# Fitting an antibody to a tyrosine-rich patch on a DUF2795 protein

A surface that mixes tyrosines with charged side chains asks two things of a binder. The rings need close, largely nonpolar company, while the charges need polar partners or continued access to water. A mostly helical site on a DUF2795 domain-containing protein from Actinomycetaceae posed this problem for an antibody Fv.

Target sequence: MREIYEQLAKGLFPIADQVRDDGESGLEELEYLYKYDPAAAISSASDTLINHDVKLPDHLYELFKQVGQPGDYLDEDFADLEEIYLRQ

Starting antibody: VH: QVQLVESGGGVVQPGRSLRLSCAASGFFFASYPMHWVRQAPGKGLEWVAVIFFDEDDTYSVDSVKGRFTISRDNSKNTLFLQMNSLRAEDTAVYYCAKMSVSGRPIPVLDVWGQGTTVTVSS VL: QSVLTQPPSVSAAPGQKVTISCSGSSSDSADLSISWYQQLPGTAPKLLIYDNSQRPSGIPDRFSGSKSGTSTTLGITGLQTGDEADYYCGTYDTKTDKQVFGGGTKLTVL

Modelled complex:
Amino acid sequence: MREIYEQLAKGLFPIADQVRDDGESGLEELEYLYKYDPAAAISSASDTLINHDVKLPDHLYELFKQVGQPGDYLDEDFADLEEIYLRQ
Amino acid sequence: QVQLVESGGGVVQPGRSLRLSCAASGFFFASYPMHWVRQAPGKGLEWVAVIFFDEDDTYSVDSVKGRFTISRDNSKNTLFLQMNSLRAEDTAVYYCAKMSVSGRPIPVLDVWGQGTTVTVSS
Amino acid sequence: QSVLTQPPSVSAAPGQKVTISCSGSSSDSADLSISWYQQLPGTAPKLLIYDNSQRPSGIPDRFSGSKSGTSTTLGITGLQTGDEADYYCGTYDTKTDKQVFGGGTKLTVL
Repeated sequence: MREIYEQLAKGLFPIADQVRDDGESGLEELEYLYKYDPAAAISSASDTLINHDVKLPDHLYELFKQVGQPGDYLDEDFADLEEIYLRQ
Repeated sequence: QVQLVESGGGVVQPGRSLRLSCAASGFFFASYPMHWVRQAPGKGLEWVAVIFFDEDDTYSVDSVKGRFTISRDNSKNTLFLQMNSLRAEDTAVYYCAKMSVSGRPIPVLDVWGQGTTVTVSS
Repeated sequence: QSVLTQPPSVSAAPGQKVTISCSGSSSDSADLSISWYQQLPGTAPKLLIYDNSQRPSGIPDRFSGSKSGTSTTLGITGLQTGDEADYYCGTYDTKTDKQVFGGGTKLTVL
């Protein structure tokens, strides 16, 4: 779990920072939150992508799938990201 | 409901070892840094150690370095403190505590267990 | 200096107000975010105040916190006998990843 979360944060946080509005967390804020609550940090970055209808790169989709299955903490975030990813 | 329950305390001779456990429930245990804090009889609180989501990311008070090891098993929602080479000054109630940032600039210890008592006596 | 200094004891009559101070080192203390913990006799500590002045849910508003410069103060109004406890200030040092506690203050309600 740790290694997947680290790879997700490394890829996801720069994307979220690039597409965000002023009211959404930037890279520095996400990295601080990751240290103390990594699941919340990944969820916050995911919400930014979802709000802006941003499709995950294939690599990040496959990583997120490993930690976003039904019953996992991030399952609702992954369901929303997957819906965007699979759109035509 | 968030709960922390410590166990594994007891009476031991100096130089011996004990392993404390803290069973967590009601929150996503893996995502939160966890602490051990101790309190010697009639004394104040003394922080002992912290472990982060990254299980290799640990810090401890100087007086226990090389003797105590904090660890966690996220699959079992359990925090541990391995205490080796115990000394009389390690006699205390040991509490586990959950750390949370909760949108604040500085983390706090928001939930504490009831404590488990360690007595190191000849 | 990562030391937090508290008076060893304070006392007041039921219904009155008491304050408990928490002072840090002069160079870093103005930037500290102080938490307060209540430890009732024979029980575990409980978070009472965070971020100098914020109350967690379930903490009555007769408990208050304030900060002025390097000094932080816990105020308790309408004192009750059930408020007899030890009170600890604390802060987390994010530069060194160490939790720091004050020495504690014993409150007696006479």

Every structure and binding outcome here was computed, and none came from a measurement. Antibody residues are labelled VH or VL and numbered sequentially along each chain. Each mutant was built on the best design so far and compared with it.

## VH F53S

VH Phe53, in CDR-H2, rested against target Arg2, Tyr5 and Pro38. With serine in its place, computed binding went down sharply. No reliable pose emerged, but a small polar side chain probably could not cover the surface that the ring had.

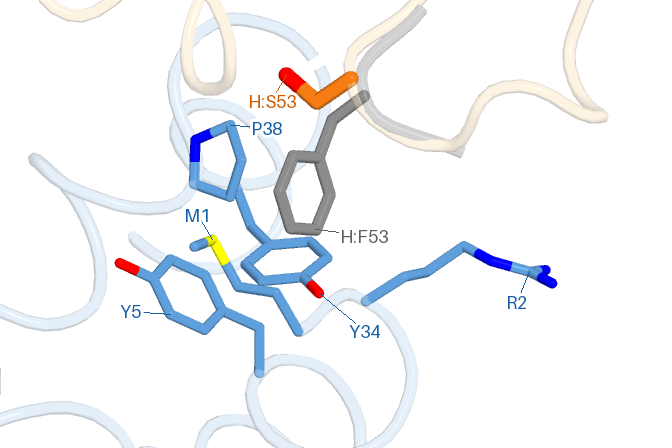
VH F53S laid onto the earlier pose, with the old side chain gray, the new one orange, and target residues including Arg2, Tyr5 and Pro38 blue. Only one of the repeated predictions is pictured each time, with dashes for its possible hydrogen bonds; a bond that most other predictions lack is treated as absent in the text.

## VH E55G

Glycine replaced VH Glu55, which only grazed target Arg2. Predicted binding was reduced. The glycine made no lasting contact, and VH Phe53 lost its hold on target Tyr5, suggesting that a more flexible loop positioned the ring differently.

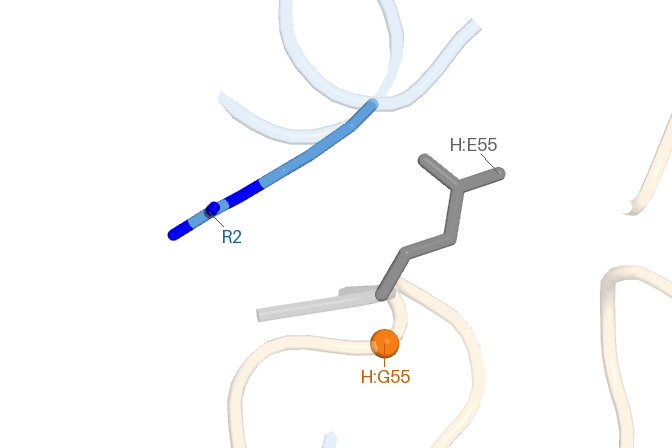
VH E55G beside target Arg2.

## VH S31V

VH Ser31, in CDR-H1, hydrogen-bonded to target Asp37 and the backbone of Ala39. Changing it to valine reduced predicted binding.

Valine touched target Tyr5 but made neither bond. VH Phe28 and Tyr32 also lost contacts with target Ala39 and Asp37, respectively. New packing around target Tyr32 and Tyr36 apparently did not make up for the missing hydroxyl.

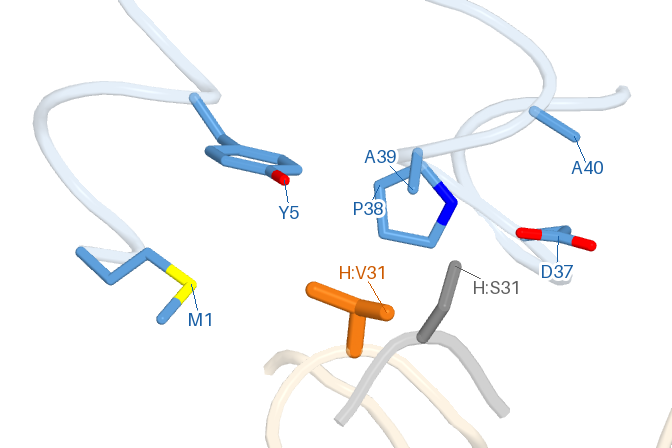
VH S31V with target Tyr5, Asp37, Pro38 and Ala39.

## VH F28Y

This substitution added a hydroxyl to VH Phe28, whose ring lay against target Ala39 and Tyr73. Computed binding went down. The tyrosine left both partners and merely brushed target Met1, perhaps because its longer, polar tip did not fit the same spot.

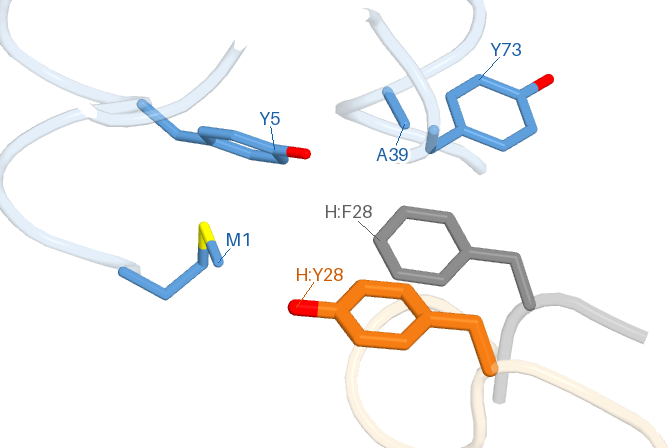
VH F28Y with target Met1, Ala39 and Tyr73.

## VH R104D

VH Arg104, in CDR-H3, had no persistent contact with the target. When it became aspartate, predicted binding was greatly reduced, and the complex could not be modelled with confidence. Direct contacts did not explain this, though reversing the charge may have disturbed the loop.

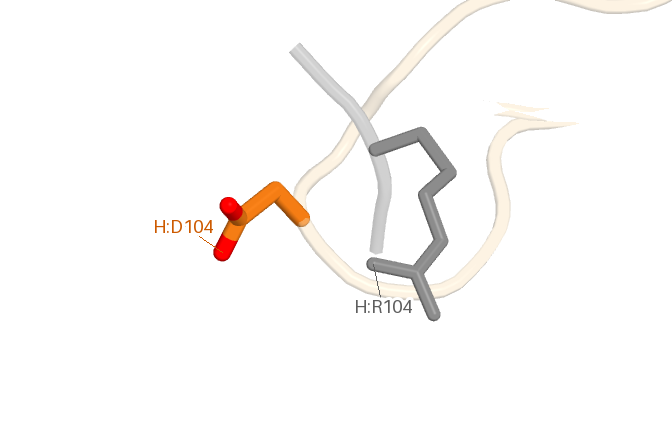
VH R104D, with no target residue close enough to be drawn.

## VL D97S

Serine replaced VL Asp97, a CDR-L3 residue that formed a salt bridge with target Lys35. Computed binding fell steeply, leaving no dependable pose. Short and uncharged, serine was probably a poor stand-in for a carboxylate near target Lys35 and Tyr36.

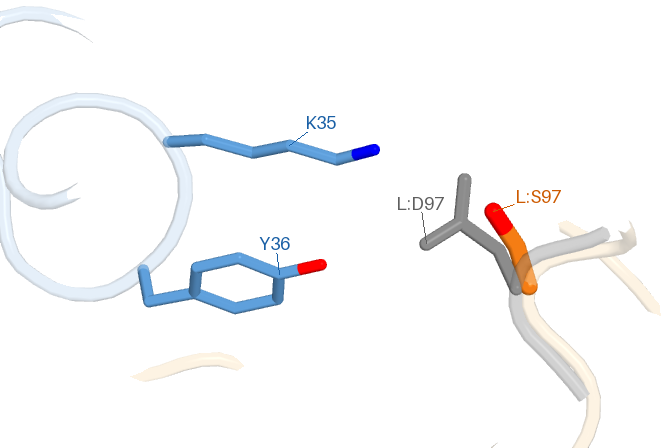
VL D97S laid onto the earlier pose, beside target Lys35 and Tyr36.

## VH D54Q

VH Asp54 lay against target Arg2 and formed a salt bridge with it, but also sat near the like charge of target Glu6. Neutral glutamine sent computed binding far down. The pose was uncertain, but attraction to the arginine plausibly mattered more than relief from the repulsion.

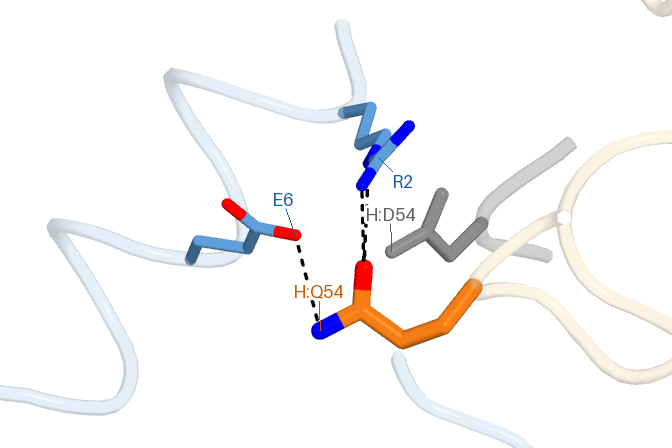
VH D54Q with target Arg2 and Glu6.

## VH F28N

Asparagine took the place of VH Phe28, the ring touching target Ala39 and Tyr73. Predicted binding was much reduced, with no trustworthy pose. Together with the tyrosine mutant, this suggested a preference for a large, wholly nonpolar side chain.

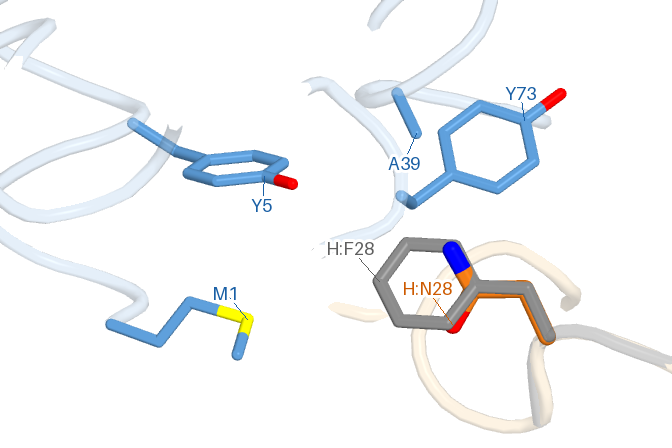
VH F28N laid onto the earlier pose, near target Met1, Ala39 and Tyr73.

## VH P107F

VH Pro107, in CDR-H3, sat against target Tyr36. On its replacement by phenylalanine, computed binding dropped a long way. The antibody could not be placed reliably, and the larger ring may have crowded the tyrosine or changed a loop shape that proline had held.

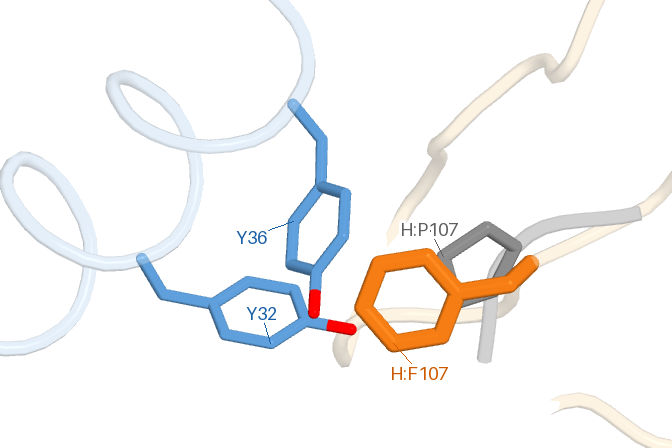
VH P107F laid onto the earlier pose, near target Tyr32 and Tyr36.

## VH M99L

Leucine replaced VH Met99, another CDR-H3 residue touching target Tyr36. Predicted binding was improved, and this mutant became the best design so far.

Leucine touched the same tyrosine, so a change of partner did not explain the gain. Its branched, less flexible side chain may have fitted the ring better or given up less freedom on binding.

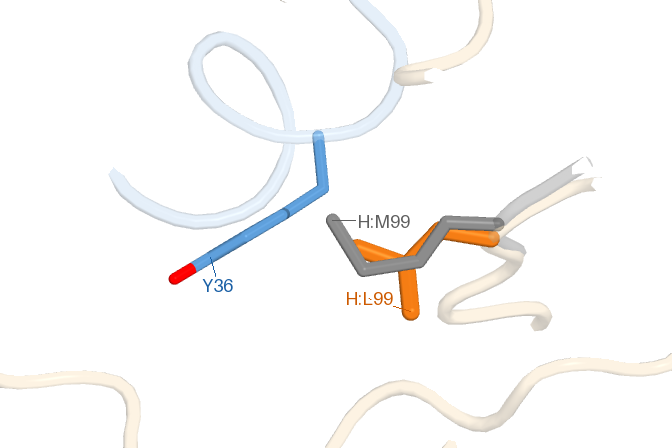
VH M99L beside target Tyr36.

## VH P107L

With VH Leu99 in place, VH Pro107 and its contact with target Tyr36 gave way to leucine. Computed binding went down heavily, and no convincing pose was found. Nonpolar character alone seemed insufficient, pointing to proline's compact shape or its restraint on the backbone.

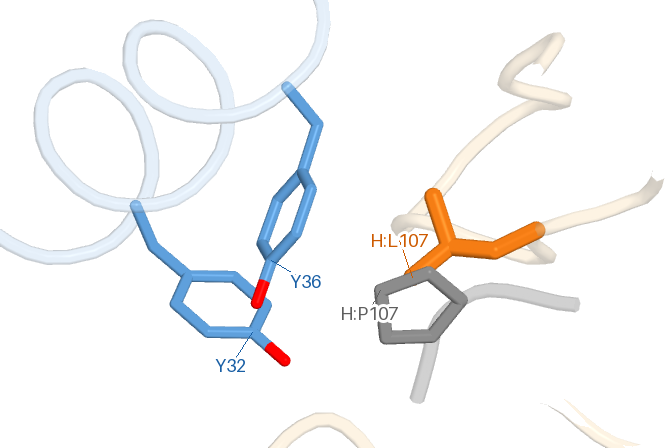
VH P107L with target Tyr32 and Tyr36.

## VL Y92M

VL Tyr92 leaned on target Tyr36 from CDR-L3. Methionine here brought a large reduction in predicted binding. Its contacts could not be established, but a flexible chain probably offered less support than a broad, rigid ring.

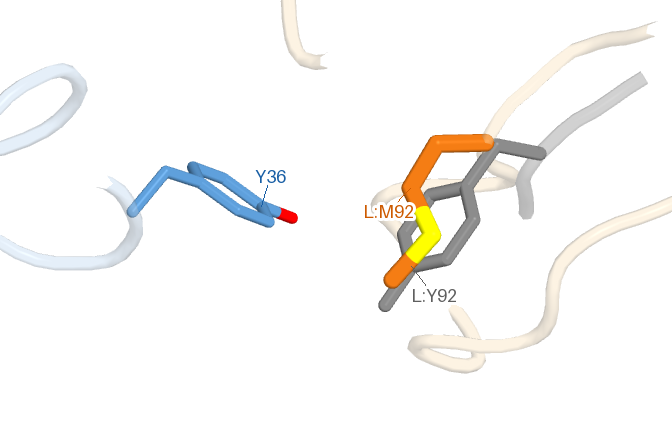
VL Y92M beside target Tyr36.

## VH P107D

This mutant exchanged VH Pro107, next to target Tyr36, for aspartate. Predicted binding was severely reduced and the pose unresolved. Aromatic, aliphatic and acidic replacements had all fared similarly, making the loss of proline's geometry the likeliest common cause.

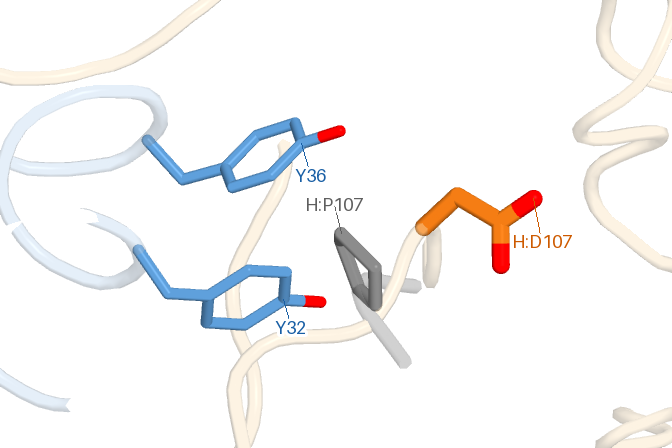
VH P107D laid onto the earlier pose, near target Tyr32 and Tyr36.

## VL D97E

In the best design so far, VL Asp97 paired with target Lys35 and also hydrogen-bonded to target Tyr36. Glutamate lengthened it by one carbon. Computed binding went up, and the substitution was carried forward with VH M99L.

Glutamate gave up the salt bridge, but kept the hydrogen bond and packed against target Tyr36, as VL Thr94 now did too. The extra reach seemed to enclose the tyrosine more fully, outweighing the lost charge pair.

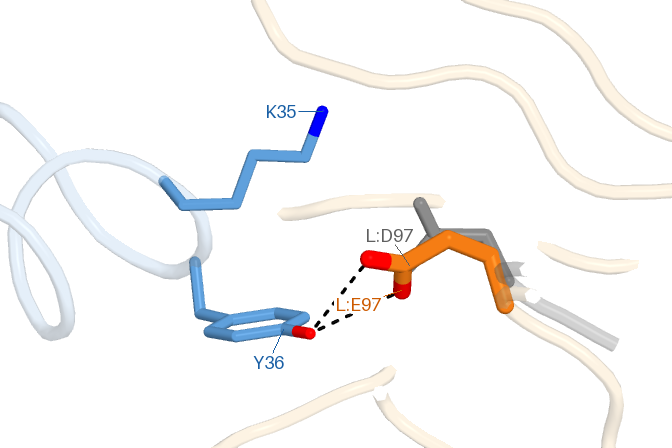
VL D97E with target Lys35 and Tyr36.

## VH S31R

Arginine replaced VH Ser31, the hydrogen-bond partner of target Asp37 and Ala39. Predicted binding was greatly reduced.

The arginine formed a salt bridge with target Asp37 and a hydrogen bond with target Tyr73. However, the serine's bond to the backbone disappeared, VH Phe28 lost target Ala39 and Tyr73, and VH Tyr32 lost target Asp37. As with valine, a larger residue appeared to make its contacts at its neighbours' expense.

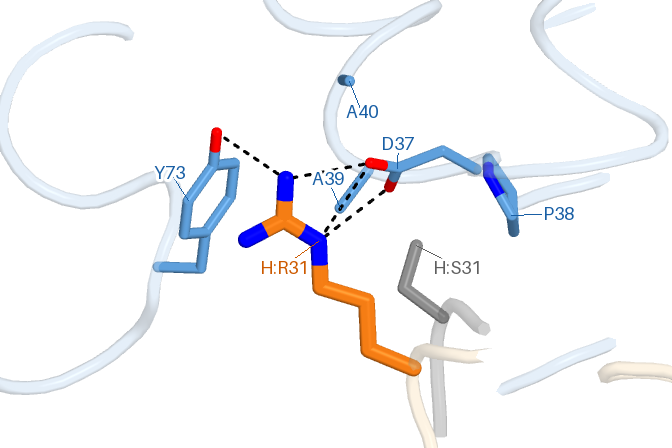
VH S31R with target Asp37, Ala39 and Tyr73.

## VH A30F

VH Ala30, in CDR-H1, scarcely reached target Met1. Phenylalanine in its place improved predicted binding and joined the two retained substitutions.

The ring lay across target Met1, Arg2 and Tyr5. Nearby, VH Ser31 gained contact with target Pro38, and VH Phe53 traded target Tyr5 for Tyr34, while VH Val101 lost touch with target Tyr32. Covering surface beyond alanine's reach was the likely benefit.

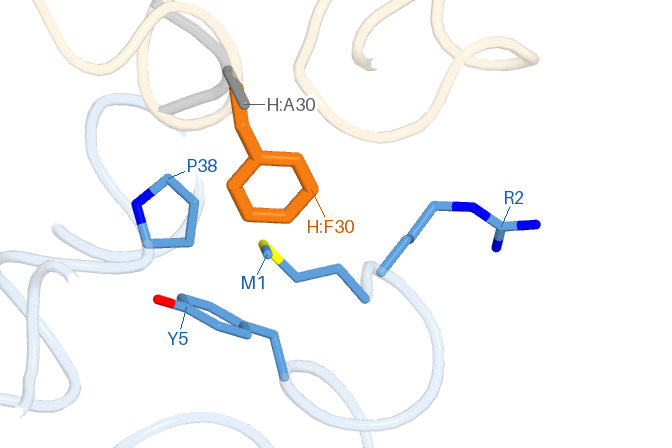
VH A30F with target Met1, Arg2, Tyr5 and Pro38.

## VH P33V

Valine replaced VH Pro33, which met target Tyr36 from CDR-H1. Computed binding went down, so proline stayed. Valine still touched the tyrosine, but target Lys35 switched its salt bridge from VH Asp57 to VL Glu97. Losing proline's rigidity may have shifted the surrounding fit.

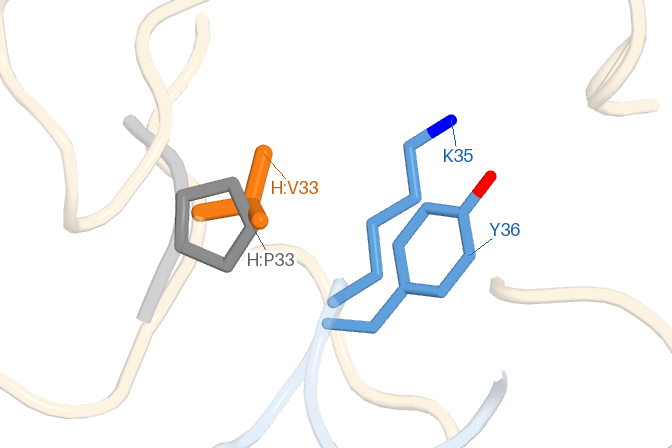
VH P33V with target Lys35 and Tyr36.

## The resulting design

The best design overall combined VH A30F, VH M99L and VL D97E. Its predicted binding was greatly improved over the start, and its interface was modelled with confidence.

Final sequence: VH: QVQLVESGGGVVQPGRSLRLSCAASGFFFFSYPMHWVRQAPGKGLEWVAVIFFDEDDTYSVDSVKGRFTISRDNSKNTLFLQMNSLRAEDTAVYYCAKLSVSGRPIPVLDVWGQGTTVTVSS VL: QSVLTQPPSVSAAPGQKVTISCSGSSSDSADLSISWYQQLPGTAPKLLIYDNSQRPSGIPDRFSGSKSGTSTTLGITGLQTGDEADYYCGTYDTKTEKQVFGGGTKLTVL

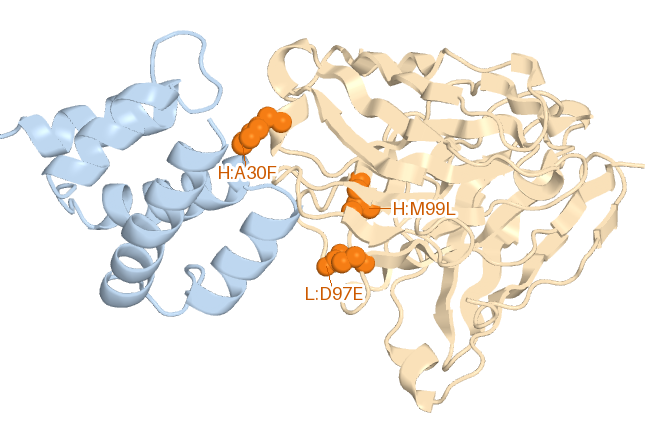
The whole final complex, with the target pale blue, the antibody pale orange and the changed side chains as orange spheres.

## What this target wanted from a binder

The predictions favored a close enclosure around target Tyr36, built from VH Pro33, Phe52, Leu99, Val101 and Pro107 and VL Tyr92, Thr94 and Glu97. Where alternatives were tried, they preferred both prolines, leucine at VH 99, the aromatic ring at VL 92 and the longer acid at VL 97.

On the neighbouring surface, spanning target Met1, Tyr5, Pro38, Ala39 and Tyr73, they favored phenylalanines at VH 28, 30 and 53, with a small hydrogen-bonding serine at VH 31. An acidic CDR-H2 faced the positive charges. In the final model VH Asp54 lay against target Arg2, VH Glu55 formed the salt bridge to it, and VH Asp57 paired with target Lys35.

The changes to avoid, by these predictions, were making the contact phenylalanines polar, replacing the prolines, enlarging VH Ser31, removing interface acids and reversing the charge of VH Arg104. A new contact, even a salt bridge, was worth having only when it outweighed what the neighbouring residues gave up.